# Designing a minibinder against CheW

Our target is CheW from Spirochaetota, a coupling protein of bacterial chemotaxis. The site combines strands and loops with a little helix, and it mixes hydrophobic side chains with charged ones.

Here is the target sequence, which may be one domain of the protein: MDALNKYLFFSVSNDLYCIPIMIVREIIRYEKITPMRDADNYLKGVINLRGKIIPIIDMRLKFGIEAKEYDDRTVFIIVDINGDKEVYNVGIAVDSVSDVIDVNSNQIEKTPEVGFKLKTEYLKGIAKIKNQIAMIIDMNKIVKTEDIIELTN

And here is the starting design, a 78-residue helical minibinder: MLSKEELEKKLEKGGAGEILATLSNLSDEEIEKQIELIKKLADENPEFKDDYEGAKWMRDIVKEFREEQKKKKKKKKQ

Structure prediction before any mutation:
Amino acid sequence: MDALNKYLFFSVSNDLYCIPIMIVREIIRYEKITPMRDADNYLKGVINLRGKIIPIIDMRLKFGIEAKEYDDRTVFIIVDINGDKEVYNVGIAVDSVSDVIDVNSNQIEKTPEVGFKLKTEYLKGIAKIKNQIAMIIDMNKIVKTEDIIELTN
Amino acid sequence: MLSKEELEKKLEKGGAGEILATLSNLSDEEIEKQIELIKKLADENPEFKDDYEGAKWMRDIVKEFREEQKKKKKKKKQ
């Protein structure tokens, strides 16, 4: 008996992605980012969320997609990232958020373990929901924890 | 659909995941055409060989998914 798993679905460049809802701490509308000098291009900078400094990852830039100016539809999804010794909070900037959906294990196609290695280590697999396919993202593979530590310390 | 040059640029920028996501939105015929272009890139440059295998993996999933959707429509009519 597989446990029901809930996933948060979001869009980047008209493509559908999802992450487990259990790692999602908060979903907020776009806020002005304090930019960081010398950060990787996908690390846009930080926001101050109720006194906590949260680094923001631009998912378009992380995926190698052309940048887009943020607007009223832009969403920051605040997630947990597992480090070696502790959990860090990171925000991801996405084009929009849609729903939280139950996705059973029989709806998931995991990335293959043999034969070839996908360059996109952050891709855990795909979810087949209703009439769409969404890419399941491993947020622990999206950003280097040392980059997060440097920004939050 | 992306041209061979556009595919090459995206693969070089680390956009393989976006290419796979985009494939899931294409028709079966368009997917095969995109896979043929990625195959040409992989024949020319071995660093794209795993991207070609990944694209075929995604095509197979999309094909299976679309066949499953057709079966669901038949059950609803019965």

Every structure we will see, and every verdict on binding, comes from computation rather than measurement. Each candidate is built on the current lead, the best design so far, and compared with it. Mutations are always in the binder.

## E68Y

We begin in the binder's helix 4, where Glu68 forms a salt bridge with target Lys128. A tyrosine here is predicted to weaken binding greatly. No reliable bound arrangement emerges, so we can only infer that the lost charge or the added bulk is responsible. We keep the starting design.

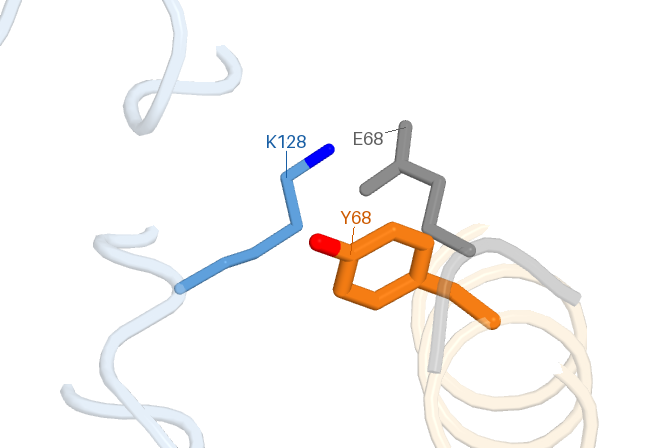
E68Y near target Lys128, with the old side chain in gray, the new one in orange and target residues in blue. Only one of the repeated predictions is pictured each time, with dashes for its possible hydrogen bonds; the text counts only contacts that most of the models share.

## G15A/G17P

The binder's loop residue Gly15 grazes target Phe63, while Gly17, in helix 2, grazes target Thr120, Tyr122 and Met135. With alanine and proline in their places, predicted binding is stronger. Ala15 remains peripheral, but Pro17 nestles against target Thr120, Tyr122 and Leu123. Proline suits the start of a helix and offers a nonpolar ring, and replacing glycines may stiffen the backbone. Both mutations enter the current lead, sharing the credit.

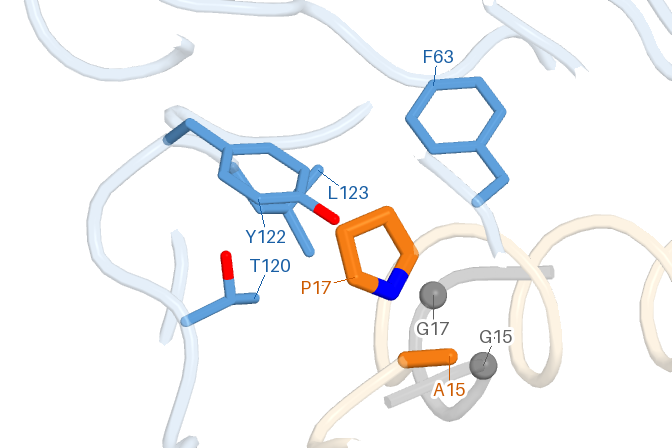
G15A/G17P with target Phe63, Thr120, Tyr122 and Leu123.

## E47D

Binder Glu47 makes a hydrogen bond involving the backbone with target Lys119. Shortening it to aspartate leaves predicted affinity about the same. Asp47 only brushes the lysine, suggesting that this bond contributes little. Glutamate stays.

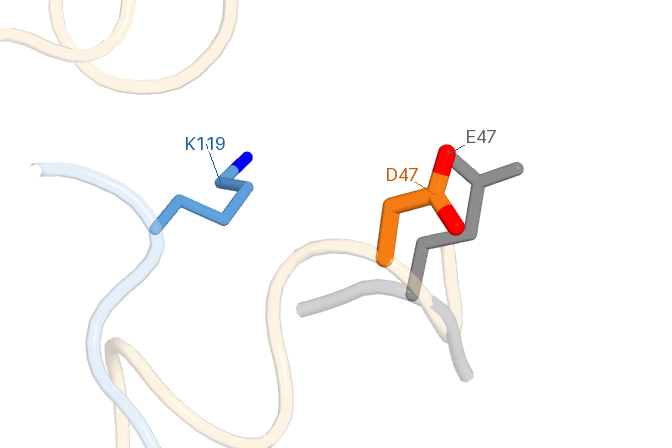
E47D beside target Lys119.

## N25Q/F65L

Binder Asn25 hydrogen-bonds to target Asp15 and the backbone of Asn14, and binder Phe65 lies against target Lys128, Asn131, Gln132 and Ile133. For this candidate, predicted affinity decreases. Gln25 keeps the backbone bond but loses Asp15, while Leu65 retains only Asn131 and Ile133. Either loss could matter, and we take neither mutation forward.

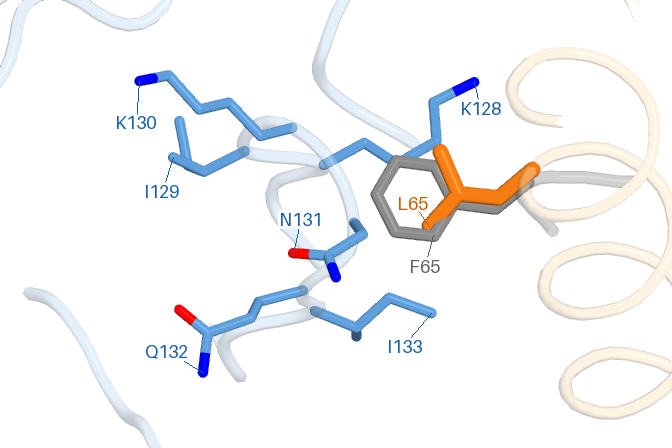
F65L with the target stretch from Lys128 to Ile133.

## F48Y/E53I/W57L

In binder helix 4, Phe48 skims target Lys119, Glu53 rests on target Phe116, and Trp57 covers target Thr111, Pro112 and Phe116. Predicted binding is much weaker after these mutations. Tyr48 remains marginal, Ile53 meets target Val114, and Leu57 holds only Pro112. Losing the broad indole ring is a plausible cause, though this candidate cannot separate the mutations. The current lead stands.

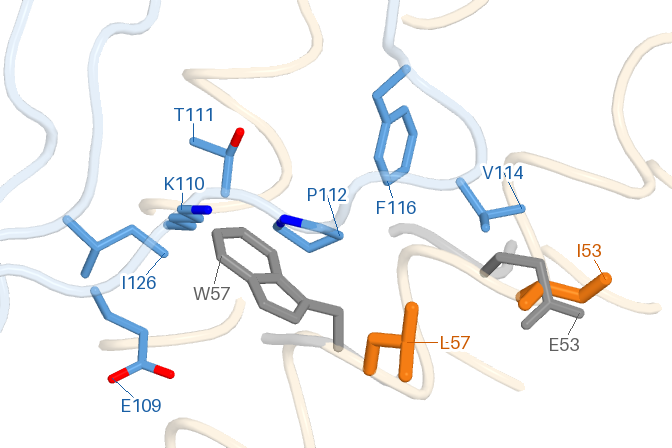
E53I/W57L with target residues including Thr111, Pro112, Val114 and Phe116.

## E18Q/L20F/N25R

Now to binder helix 2. Glu18 touches target Phe63 and Ile65, but sits near the like charge of target Asp15. Leu20 hardly reaches target Leu118, Leu123 and Met135, and Asn25 bonds to target Asn14 and Asp15. Together, the mutations are predicted to strengthen binding.

Gln18 keeps the packing without the repulsion, Phe20 settles onto Leu118 and Leu123, and Arg25 forms a salt bridge with Asp15 while still bonding to the Asn14 backbone. Better charge matching and fuller hydrophobic contact may both help. This candidate becomes the current lead.

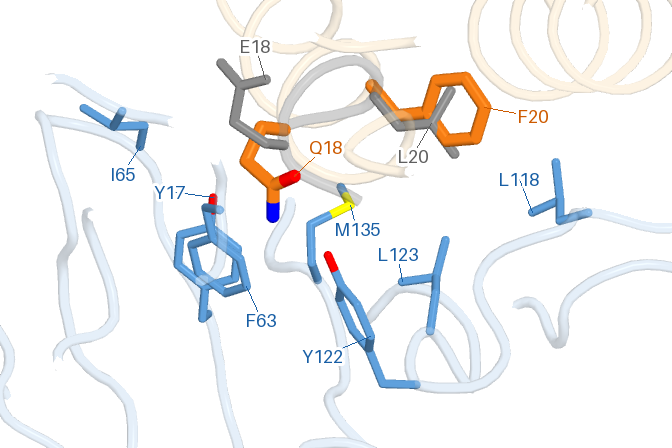
E18Q/L20F with target residues including Phe63, Ile65, Leu118 and Leu123.

## F65M

Binder Phe65 spans target Lys128, Asn131, Gln132 and Ile133. Methionine leaves predicted binding essentially unchanged. It keeps all of these but Gln132, so a long, flexible nonpolar chain seems able to stand in for the ring. Without a gain, we retain phenylalanine.

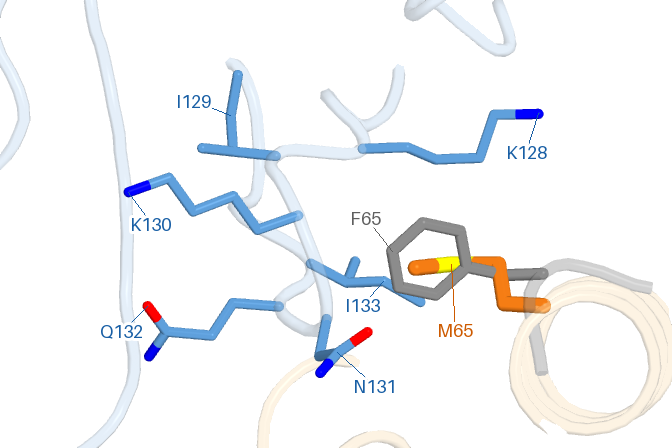
F65M with target Lys128 through Ile133.

## Q18L/G54E

Binder Gln18 sits against target Phe63 and Ile65, and binder Gly54 lightly touches target Phe116 and Leu118. Here predicted affinity decreases sharply. Leu18 largely loses its packing. Glu54 reaches Leu118 and bonds to the target's Lys119 backbone, but binder Phe20 comes off Leu118. Crowding at 54, a poorer fit at 18, or both may be responsible. We discard the pair.

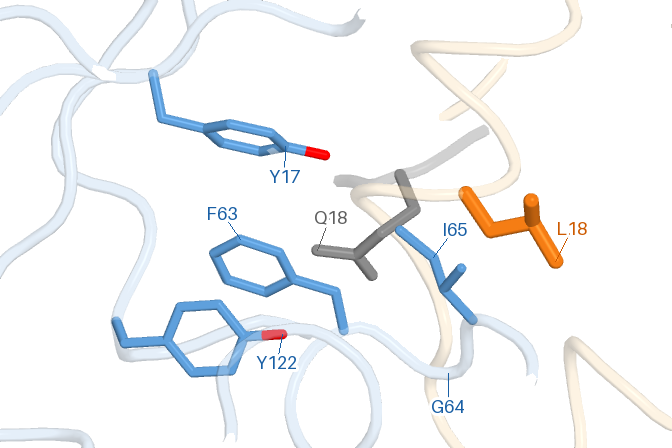
Q18L with target Tyr17, Phe63, Gly64, Ile65 and Tyr122.

## T22G/W57T/F65D

Binder Thr22 grazes target Asp15, Trp57 covers target Glu109 through Pro112 plus Phe116, and Phe65 lies on target Lys128 and Asn131 through Ile133. The combination is predicted to weaken binding severely, and the complex cannot be modelled with confidence. Large aromatic side chains become small polar ones, and glycine may loosen helix 2, but we cannot apportion the blame. None is kept.

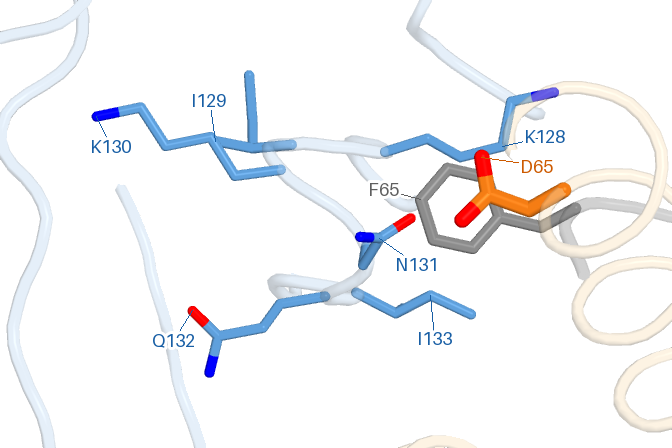
F65D with target Lys128 through Ile133.

## D50I

Binder Asp50 leans on target Phe116 and Lys117. With isoleucine, predicted affinity holds steady. Ile50 contacts target Gly115 and Phe116, apparently trading one patch of this loop for a comparable one. Aspartate remains.

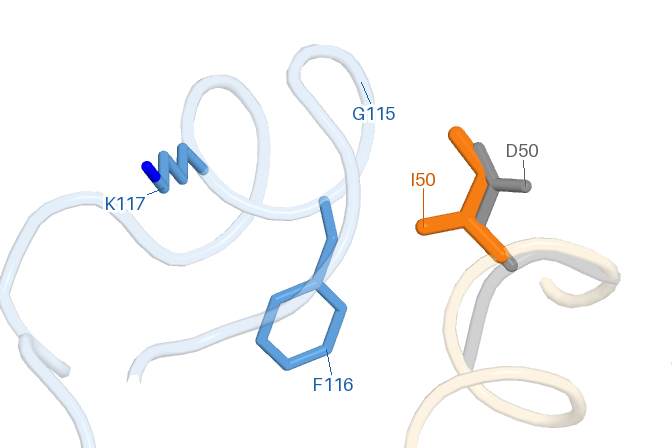
D50I with target Gly115, Phe116 and Lys117.

## G54Y

Binder Gly54 makes only glancing contact with target Phe116 and Leu118. When tyrosine replaces it, predicted binding is weaker. The ring packs against target Thr111, Pro112 and Phe116, and Tyr54 even bonds to the Pro112 backbone. But look at its neighbours: binder Trp57 loses Phe116, and binder Phe20 loses target Leu118, as it did in the Glu54 candidate. The new side chain seems to displace useful contacts, so we keep glycine.

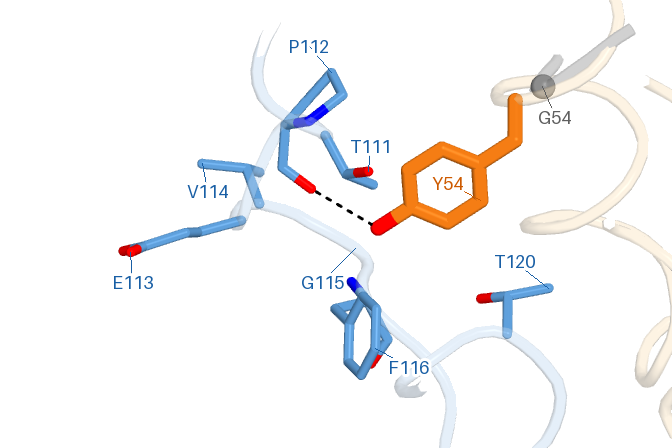
G54Y with target residues including Thr111, Pro112 and Phe116.

## G14Y/W57V

Binder Gly14, in a loop, skims target Thr120 and Tyr122, while Trp57 covers target Glu109 through Pro112 and Phe116. Predicted affinity decreases steeply for this candidate. Without a trustworthy complex, we can only suspect that valine is too small for the tryptophan's role, or that tyrosine strains the loop. The current lead is unchanged.

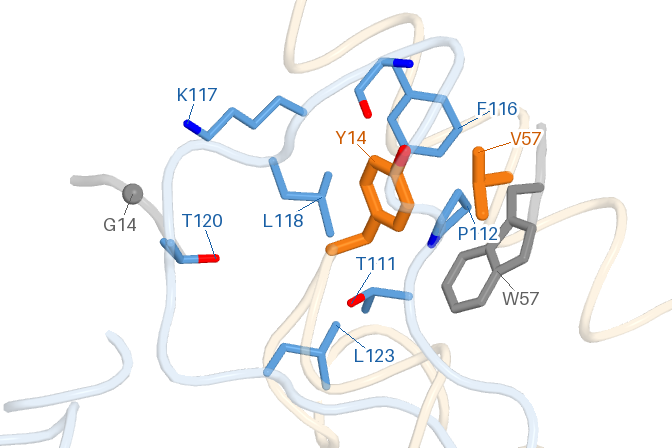
G14Y/W57V laid onto the earlier design's pose, with target residues including Pro112, Phe116 and Thr120.

## W57E

This candidate changes only binder Trp57, with its contacts to target Glu109 through Pro112 and Phe116. Glutamate is predicted to weaken binding greatly. The binder shifts, and Glu57 retains only Pro112. Introducing a negative charge near target Glu109 may hurt, but leucine, threonine and valine also appeared here in candidates with large predicted losses. The common explanation is probably the missing indole surface. Tryptophan stays.

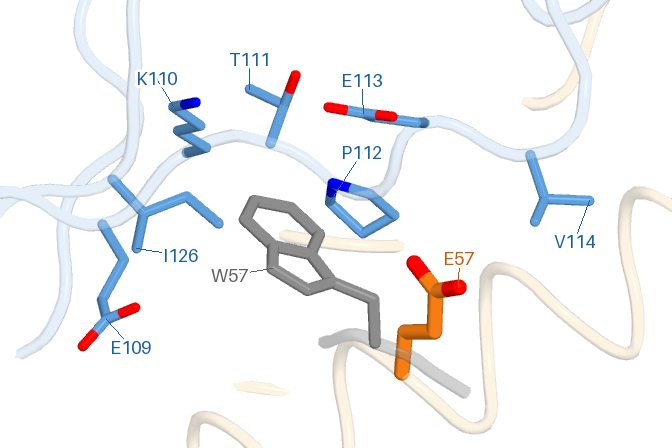
W57E with target residues including Glu109, Thr111, Pro112 and Ile126.

## S24P

Binder Ser24 rests against target Ile133. Proline makes no appreciable difference to predicted binding. It still meets Ile133, and gains and losses elsewhere may offset each other. Although proline often disrupts helices, it appears tolerated here. We stay with serine.

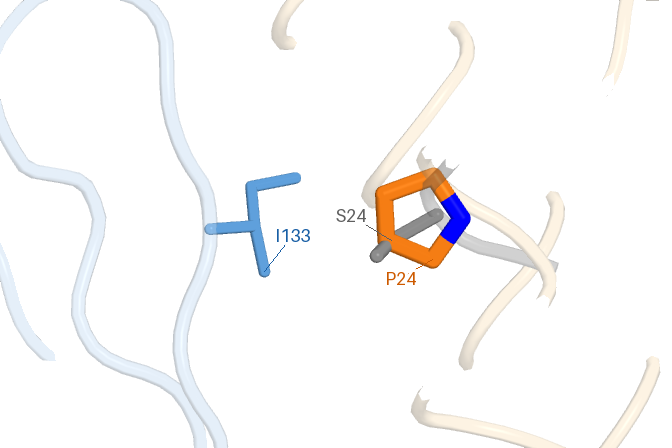
S24P beside target Ile133.

## G14S/E68L

Binder Gly14 grazes target Thr120 and Tyr122, and in the current lead Glu68 only brushes target Lys128. With serine and leucine, predicted binding is far weaker. Ser14 touches target Lys119, while Leu68 finds no consistent partner. These contacts do not explain so large a drop, although the earlier candidates altering either position also fared badly. We keep both original residues.

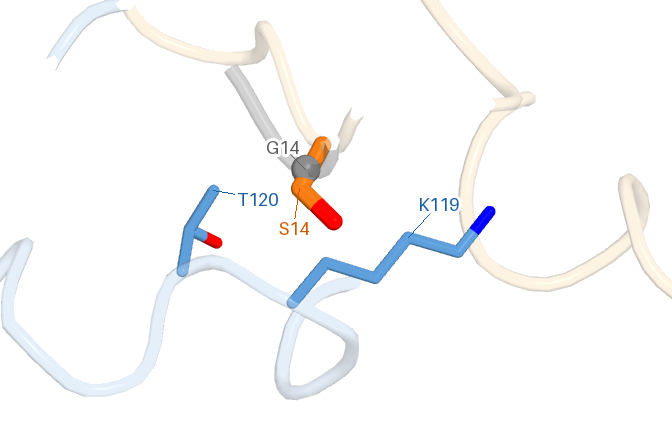
G14S with target Lys119 and Thr120.

## K13M/A15E

Binder Lys13, in helix 1, just reaches target Gly64, and Ala15 skims target Phe63, Thr120 and Tyr122. Predicted affinity is roughly unchanged by the pair. Met13 packs against Gly64, and Glu15 touches Phe63 and hydrogen-bonds to Tyr122. However, binder Asp51 loses its salt bridge to target Lys119, which may cancel the gains. Neither mutation is adopted.

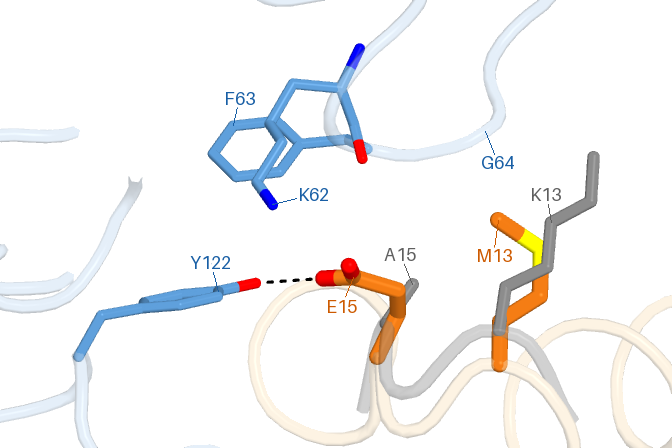
K13M/A15E with target Lys62, Phe63, Gly64 and Tyr122.

## A21S

Binder Ala21 fits against target Asp15 and Met135. With serine, predicted affinity increases. Ser21 preserves that packing and adds a hydrogen bond to Asp15. Nearby, binder Gln18 gains a bond to target Tyr17, and binder Phe20 now contacts Met135. A small hydroxyl probably satisfies the carboxylate without crowding the site. This is our new current lead.

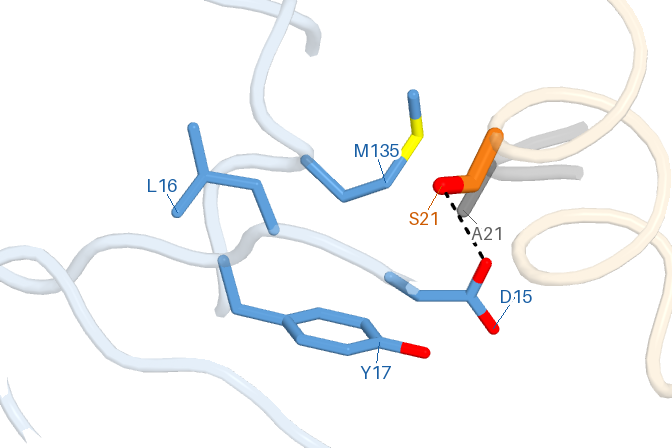
A21S with target Asp15, Leu16, Tyr17 and Met135.

## D51T

Binder Asp51 forms a salt bridge with target Lys119. Threonine is predicted to weaken binding. Thr51 merely grazes target Leu118, and binder Glu47 and Asp50 also lose contacts with this loop. The charge pair likely helps hold the loop against helix 4, so aspartate stays.

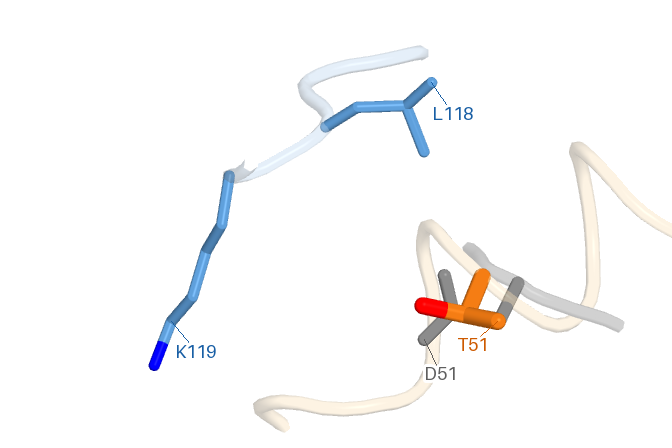
D51T with target Leu118 and Lys119.

## Q18R

Binder Gln18 hydrogen-bonds to target Tyr17 and lies against target Phe63 and Ile65. With arginine, predicted binding is much weaker. Arg18 gains a salt bridge to target Asp15 and keeps Ile65, but gives up Tyr17 and Phe63. Binder Arg25 also loses its hold on target Asn14. Perhaps the arginines compete around one aspartate, disturbing an arrangement that glutamine fits well. We keep glutamine.

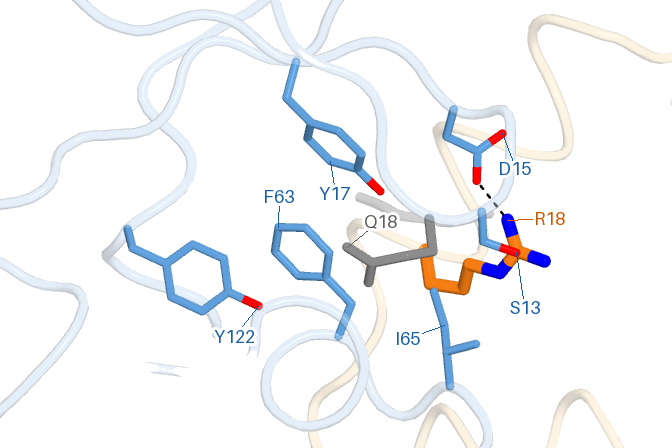
Q18R with target residues including Asp15, Tyr17, Phe63 and Ile65.

## The final design

The best design overall carries G15A/G17P/E18Q/L20F/A21S/N25R. Its predicted binding is far stronger than that of the starting design, and its interface is modelled with confidence.

Here is its sequence: MLSKEELEKKLEKGAAPQIFSTLSRLSDEEIEKQIELIKKLADENPEFKDDYEGAKWMRDIVKEFREEQKKKKKKKKQ

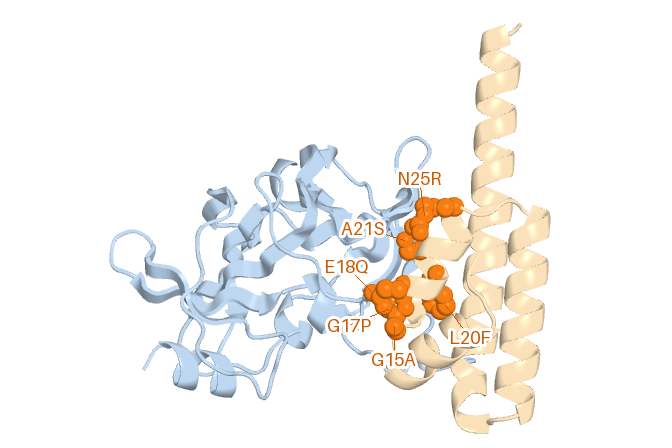
The whole final complex, with the target in pale blue, the binder in pale orange and side chains that differ from the start as orange spheres.

## What this target wants

On binder helix 2, the predictions favor nonpolar Pro17 and Phe20 against the target patch of Leu118, Tyr122, Leu123 and Met135. Around target Asp15, they favor neutral Gln18, a small hydrogen-bond donor at 21 and positively charged Arg25. Of these mutations, only the serine at 21 was tested alone.

On binder helix 4, they favor tryptophan at 57 over target Pro112 and Phe116, glycine at 54 to leave room, and an acid at 51 for target Lys119. Position 65 suits phenylalanine or methionine against target Lys128 and Ile133. Binder positions 24, 47 and 50 tolerate the substitutions tried.

The predictions argue against shrinking binder Trp57, enlarging Gly54 or putting arginine at 18 and, for less clear reasons, against replacing Glu68 or perhaps Gly14. Above all, they favor new contacts that leave the existing ones in place.